The surface this minibinder covers on its target, a cytochrome c domain-containing protein from Hyphomicrobiales, is made of proline-rich loops, short helical stretches and a tail ending in lysines, with aromatic side chains among them.

Target sequence: MFRLAVLVAAASLSSAALAADSPSVDFGKHVSIIGGCHDCHTVGYAESNGQIDPDKALKGNPVGYDGPWGTNFAKNLRLTVANMSEDDWVNFAKTFTVGPPMPWFNVHEFNELESRSLYMYIKSLPGDPGPQAPADIPPKK

Starting binder, 63 residues: DEEFEEYVAFMREQAILLARYFKRKGKSVEQFRKAFIAQTAGRLDPEDEARILAEAEEIIRSR

Predicted structure:
């Protein structure tokens, strides 16, 4: 009588069972898209109906936003993140404000996983971060 | 001038909206004041800034 040996492979269940429960570059990219970061901070994103040019991704925009405030520019987020630790970024994301049209109040709604993942994504972007966007221009007195 | 007076009027309205936001979020007058000053970045004359802040801060203090 042959005994059938059932090999129970102990599959490591370390599969990404809850990738949304740990920070990641891929989730950070998702946050950057649905959070609207590229709308203003990535040149060509809106005009291309959502293509992210890696040479422009989150480098800010040299074309400003005019209003009663004068002209405000979307800043280079690669430089912003480079000057902060991950923990400093999480605190900054909860508390910062800037003038229009930046929707800082949406960034305040990020949870810790979203904020940490966004930091990781921005830090992962390759190449020279480039220069800062132009300084904001006040209204004429 | 007219452009600057438009800015002052705009920032008064923005201060009211910002104070409503900070009240809704349970944030302090100090946090509101810091946030508003970050948005204006020194563009307001001190007298206009003080007047606008005083008006908007009452929103946070009210029940």
């Amino acid at each position: 009588m042959f005994r059938l040996a059932v090999l129970v492979a102990a599959a490591s269940l370390s599969s990404a069972a809850l990738a949304a429960d740990s920070p990641s570059v891929d989730f950070g990219k998702h946050v950057s898209i649905i959070g609207g970061c590229h709308d203003c901070h990535t040149v060509g994103y809106a005009e291309s109906n959502g293509q992210i040019d890696p040479d422009k991704a989150l480098k800010g925009n040299p074309v400003g936003y005019d209003g009663p405030w004068g002209t405000n520019f979307a800043k280079n987020l690669r430089l912003t993140v480079a000057n902060m630790s991950e923990d400093d970024w999480v605190n900054f994301a909860k508390t910062f404000t800037v003038g229009p049209p930046m929707p800082w109040f949406n960034v305040h709604e990020f949870n810790e996983l979203e904020s940490r993942s966004l930091y990781m994504y921005i830090k992962s972007l390759p190449g020279d971060p480039g220069p800062q966007a132009p300084a904001d221009i006040p209204p004429k007195k | 001038d007219e452009e600057f007076e438009e800015y002052v009027a705009f920032m008064r309205e923005q201060a009211i909206l910002l104070a409503r936001y900070f009240k809704r979020k349970g944030k302090s007058v100090e946090q509101f004041r810091k946030a508003f000053i970050a948005q204006t970045a020194g563009r307001l004359d001190p007298e206009d800034e003080a007047r606008i802040l005083a008006e908007a801060e009452e929103i946070i203090r009210s029940r």

All structures and binding outcomes here are computed predictions, not measurements. Mutations are always in the binder, and each candidate is built on and compared with the running best, initially the starting design.

Binder Phe4 lies against target Pro139 and Lys141, Gln39 meets the target's Thr97–Gly99 loop, and Arg43 bonds to target Trp69, Asn72 and Asp136. What do F4R, Q39D and R43P do together?

Prediction: The candidate ranks far worse and has no reliable placement on the target. Losing an aromatic ring and a polar network at once probably removes too much support.

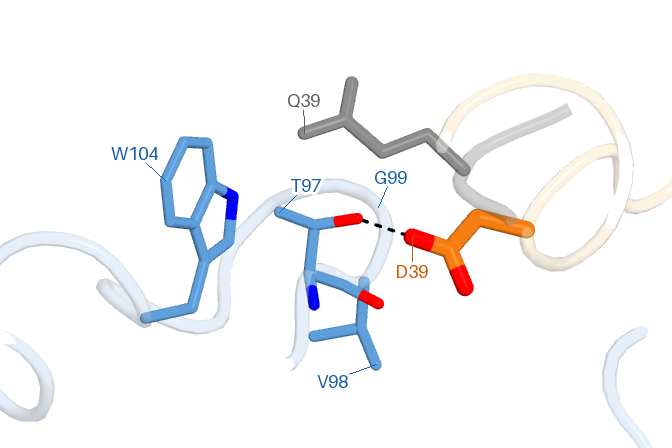
Q39D beside target Thr97, Val98, Gly99 and Trp104, with the old side chain gray, the new one orange and target residues blue. In every panel, a dashed line is a polar contact in that particular model; the text goes by what most predictions agree on, which may be fewer bonds.

In the binder's first helix, Tyr21 rests on target Trp104 and Phe105 and hydrogen-bonds to His108, while Phe22 has no lasting target contact. How does Y21H with F22L fare?

Prediction: It is a better predicted binder and becomes the running best. His21 keeps only the Trp104 contact, and Leu22 stays off the interface. The contacts do not explain the gain, which could come from either mutation.

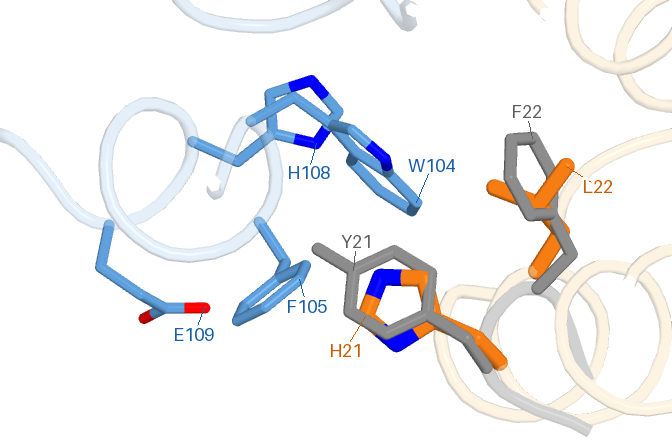
Y21H and F22L, shown with target Trp104, Phe105, His108 and Glu109.

Binder Asp1 touches target Lys141, and Phe4 touches both Pro139 and Lys141. What follows from D1W and F4Y?

Prediction: The candidate ranks about the same, so the running best stays. Trp1 finds no steady partner, while Tyr4 lies against target Lys141 and forms a backbone-to-backbone hydrogen bond with Lys140. Another aromatic ring seems acceptable at position 4.

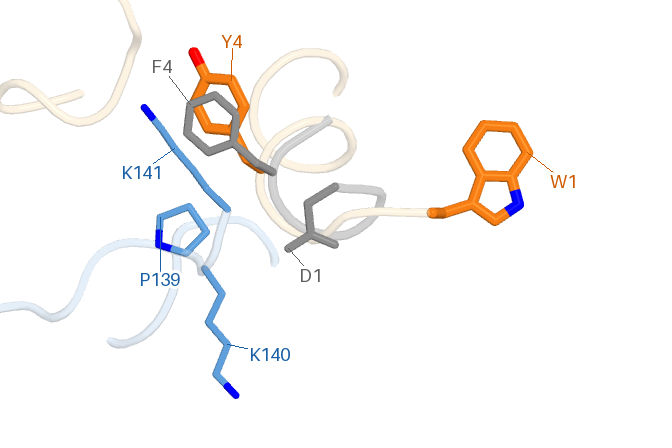
F4Y and D1W with target Pro139, Lys140 and Lys141.

Along the first helix, binder Phe10 sits among target Pro68, Trp69 and Pro100, and Leu18 meets target Trp104. What happens with F10Y and L18I?

Prediction: This pair is predicted to bind far worse. Ile18 still meets Trp104, but Tyr10 retains only Trp69. Binder Phe4, Tyr7 and Arg43 also lose contacts, although His21 and Lys27 gain some. The added hydroxyl may suit this nonpolar patch poorly, or the branched isoleucine may shift the helix.

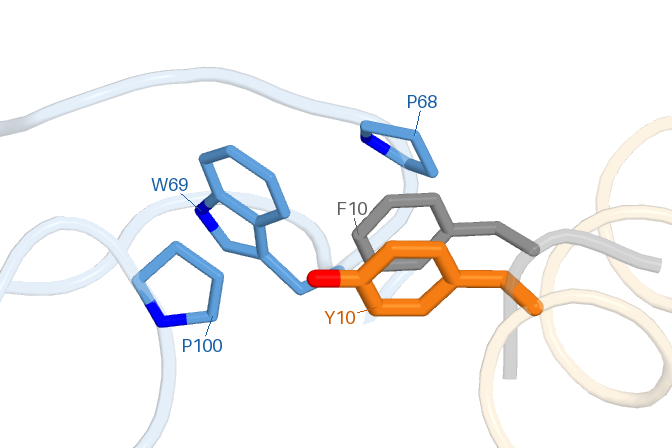
F10Y beside target Pro68, Trp69 and Pro100.

From a binder loop, Arg43 hydrogen-bonds to target Asn72 and the Trp69 backbone, forms a salt bridge with Asp136 and leans on Pro138. Binder Asp1 touches target Lys141, and Glu6 grazes target Pro68. Where do D1N, E6K and R43L leave the design?

Prediction: It comes out far behind. Asn1 still touches Lys141, Lys6 has no steady contact, and Leu43 keeps only Pro138. A likely cause is that leucine's hydrocarbon side chain cannot replace arginine's polar bonds.

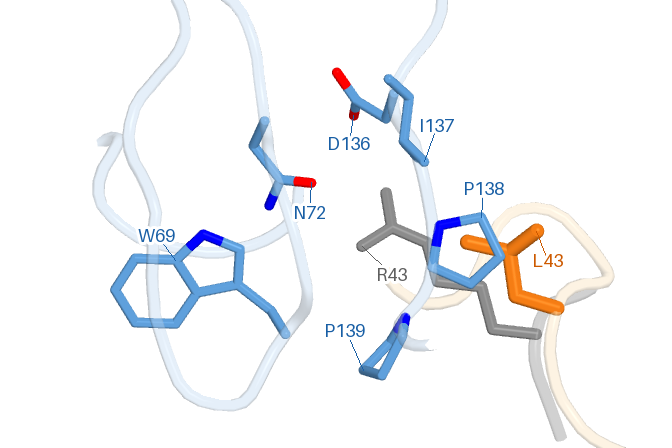
R43L with target Trp69, Asn72, Asp136 and Pro138.

Binder Glu3 and Phe4 line the target's Pro139–Lys141 tail, and His21 rests on target Trp104. How do E3D, F4D and H21I compare?

Prediction: They rank far worse, with no dependable bound structure. Aspartate might seem a match for the lysine-bearing tail, but it lacks a ring's broad packing surface. Losing the histidine may contribute too.

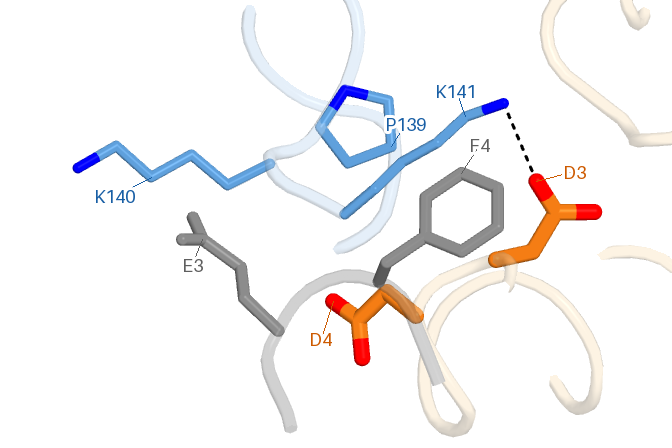
F4D and E3D with target Pro139, Lys140 and Lys141.

In the binder's second helix, Ala35 nestles against target Thr97 and bonds to it through the backbone, while binder Glu3 touches target Lys140. What comes of E3S and A35Y?

Prediction: The result is a much poorer predicted binder whose position is uncertain. Tyrosine is plausibly too bulky for such a close approach, though its effect cannot be separated from that of E3S.

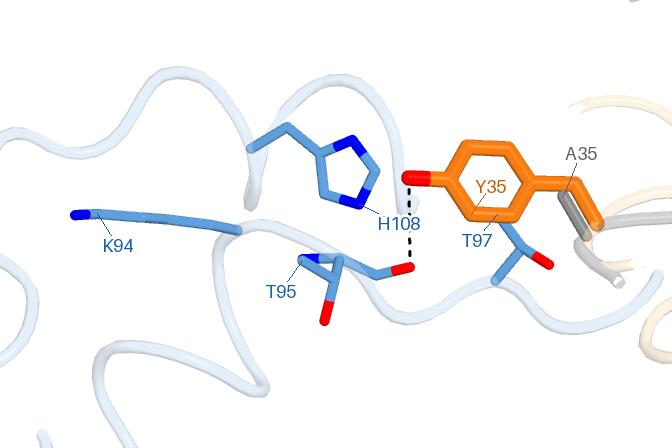
A35Y with target Lys94, Thr95, Thr97 and His108.

Binder Phe4 lies along the target's tail, Tyr7 spans target Pro68, Trp69 and Pro139, and Gln39 contacts target Thr97 and Val98. What is the effect of F4L, Y7F and Q39R?

Prediction: The candidate underperforms badly in silico, and no trustworthy arrangement emerges. A lost ring, a lost hydroxyl or a long charged side chain against the target loop could each be responsible.

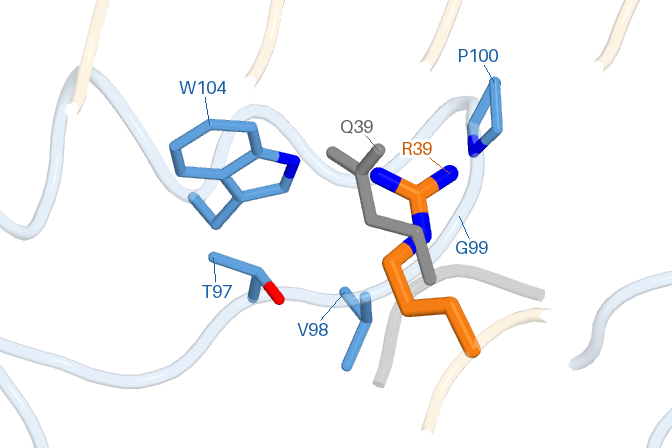
Q39R with target Thr97 through Pro100 and Trp104.

Binder Leu18 touches target Trp104, Gln39 touches target Thr97 and Val98, and the loop residue Ala41 has no steady partner. What about L18A, Q39M and A41E?

Prediction: The trio ranks better and is carried forward. Ala18 still contacts Trp104, and Met39 reaches it too while keeping Thr97 and Val98. Binder His21 gains target Phe105 and a hydrogen bond to His108. A small residue and a flexible nonpolar one may fit around the tryptophan more snugly, offsetting any repulsion between Glu41 and nearby target Asp136.

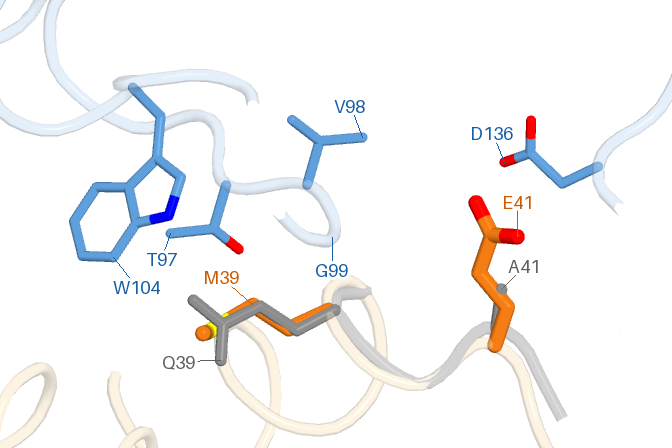
Q39M and A41E with target Thr97, Val98, Trp104 and Asp136.

Binder Phe10 contacts target Pro68, Trp69 and Pro100, Ala18 meets target Trp104, and Lys27 skims target Lys94 and Thr95. How do F10Y, A18L and K27M perform?

Prediction: The design is predicted to bind worse. Each new side chain keeps the old partners, but binder His21 stops packing against target Phe105 and His108. This fits the idea that bulk at position 18 holds the helix away, although Tyr10 again clouds the comparison.

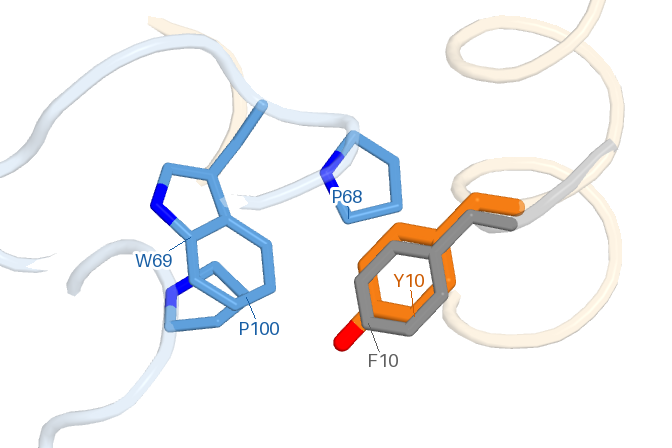
F10Y among target Pro68, Trp69 and Pro100.

Binder Phe10 occupies the patch around target Trp69, while His21 engages target Trp104, Phe105 and His108. What do F10I and H21T bring?

Prediction: The candidate comes out far behind, without a credible docked structure. Shorter side chains that branch near the backbone probably cannot cover what the rings did, and they are also less suited to a helix.

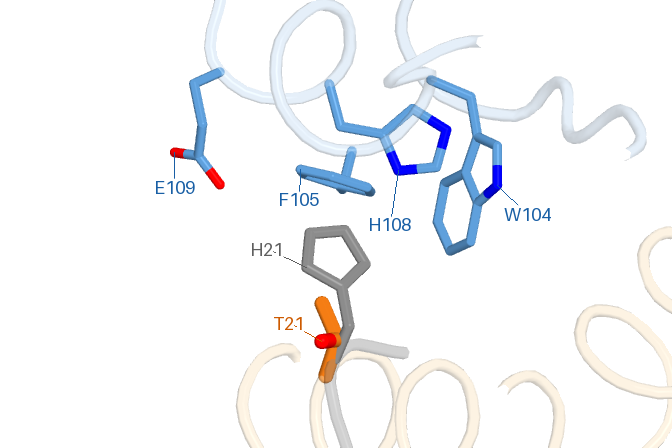
H21T laid onto the earlier design's pose, with target Trp104, Phe105, His108 and Glu109.

Binder Lys27 brushes target Lys94 and Thr95, Met39 contacts target Thr97, Val98 and Trp104, and Arg43 bonds to target Trp69, Asn72 and Asp136. How does the combination K27F, M39V and R43S rank?

Prediction: It ranks far worse. Phe27 settles on Thr95, but Val39 falls short of Trp104 and Ser43 touches only target Pro138. Reduced reach at positions 39 and 43 is a plausible explanation.

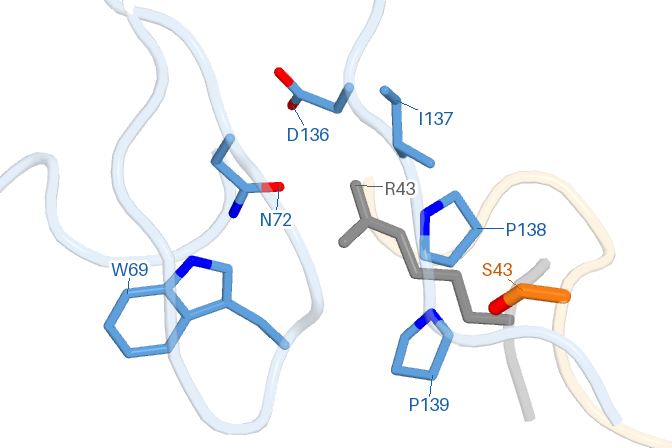
R43S with target Trp69, Asn72, Asp136 and Pro138.

Binder Glu6 lightly touches target Pro68, and Arg43 pairs with target Asp136 alongside its hydrogen bonds. What results from E6R and R43K?

Prediction: This is a far poorer predicted binder. Arg6 still only grazes Pro68. Lys43 keeps target Trp69, Asn72 and Pro138 but loses Asp136. Lysine may be unable to imitate arginine's broad, hydrogen-bonding tip, though the charge reversal at position 6 could also matter.

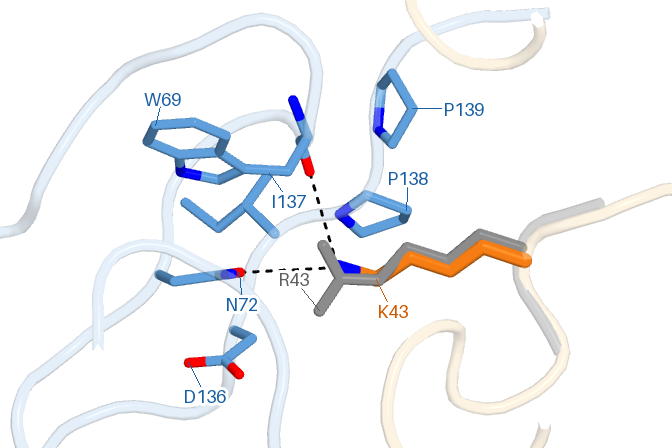
R43K with target Trp69, Asn72, Asp136 and Pro138.

Binder Phe4 lies on target Pro139 and Lys141, Gln14 has no steady contact, and Ala38 skims the target's Thr97–Gly99 loop. What happens with F4W, Q14E and A38N?

Prediction: The candidate outperforms the running best in silico and replaces it. Trp4 spans target Pro139, Lys140 and Lys141, Glu14 reaches target Pro100, and Asn38 remains peripheral. The extra packing may explain the gain. Binder Arg43 trades its earlier hydrogen bonds and salt bridge for a bond to the target's Asp136 backbone, so that exact network appears dispensable.

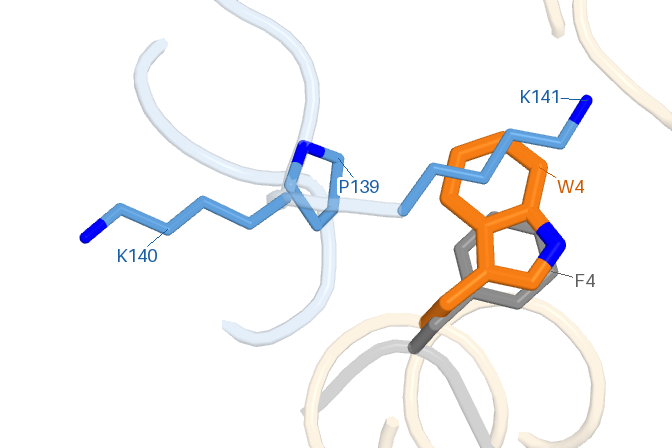
F4W beside target Pro139, Lys140 and Lys141.

Binder Ala18 meets target Trp104, and Lys25 forms a salt bridge with target Glu109. Where do A18V and K25R lead?

Prediction: The pair ranks worse. Val18 keeps Trp104, and Arg25 keeps the salt bridge while adding contacts with target His108, but binder Met11 and Glu14 lose target Pro100. Larger side chains here may tilt the first helix, costing contacts farther along it.

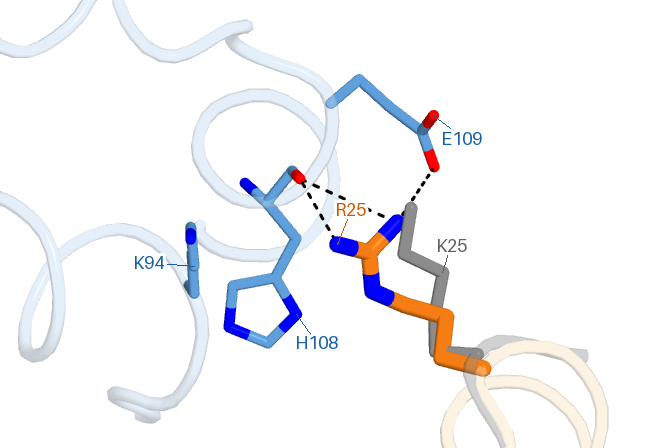
K25R with target Lys94, His108 and Glu109.

Binder Asp1 grazes the target's tail, Trp4 lies along it, and His21 contacts target Trp104, Phe105 and His108. How do D1W, W4Q and H21L fare?

Prediction: The design is predicted to bind far worse. Trp1 and Gln4 only brush the tail, Leu21 keeps just Trp104, and contacts with target Pro100 and Thr97 thin out. Binder Arg43 recovers its earlier bonds, but that apparently cannot make up for the lost packing.

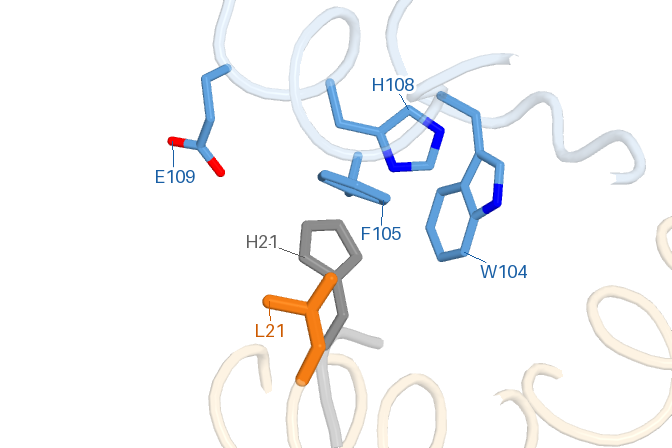
H21L with target Trp104, Phe105, His108 and Glu109.

The overall best design carries F4W, Q14E, L18A, Y21H, F22L, A38N, Q39M and A41E. It ranks far better than the start, and its interface is modelled with confidence.

Final sequence: DEEWEEYVAFMREEAILAARHLKRKGKSVEQFRKAFINMTEGRLDPEDEARILAEAEEIIRSR

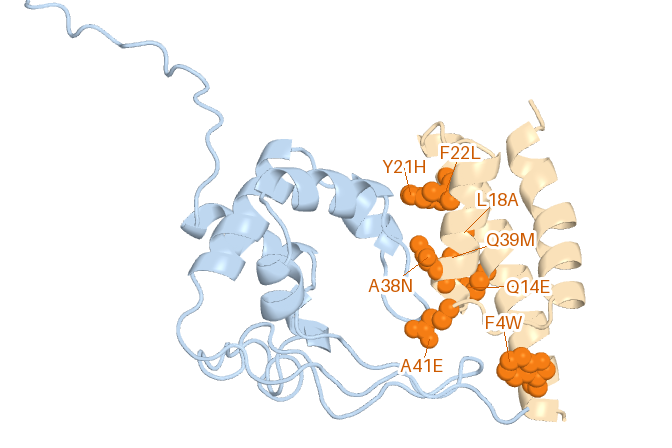
The final complex, with the target pale blue, the binder pale orange and side chains that differ from the start as orange spheres.

The predictions favor a binder whose first helix sets rings against the target's prolines and aromatics: an aromatic residue such as Trp4 along the Pro139–Lys141 tail, Tyr7 and Phe10 around Trp69, and His21 against Trp104, Phe105 and His108. Target Trp104 seems best served by a small Ala18 and a long, nonpolar Met39 on the binder. The favored binder also keeps a compact Ala35 against target Thr97, Arg43 beside target Asp136 and Pro138, and salt bridges from Lys25 and Asp45 to target Glu109 and Lys141, respectively.

The predictions disfavor nonaromatic residues at binder position 4, tyrosine or isoleucine at 10, added bulk at 18 or 35, ringless side chains at 21, charged or short ones at 39, and replacing Arg43, even with lysine. Because every candidate combines mutations, these preferences are inferred from groups of changes, and none is tested alone.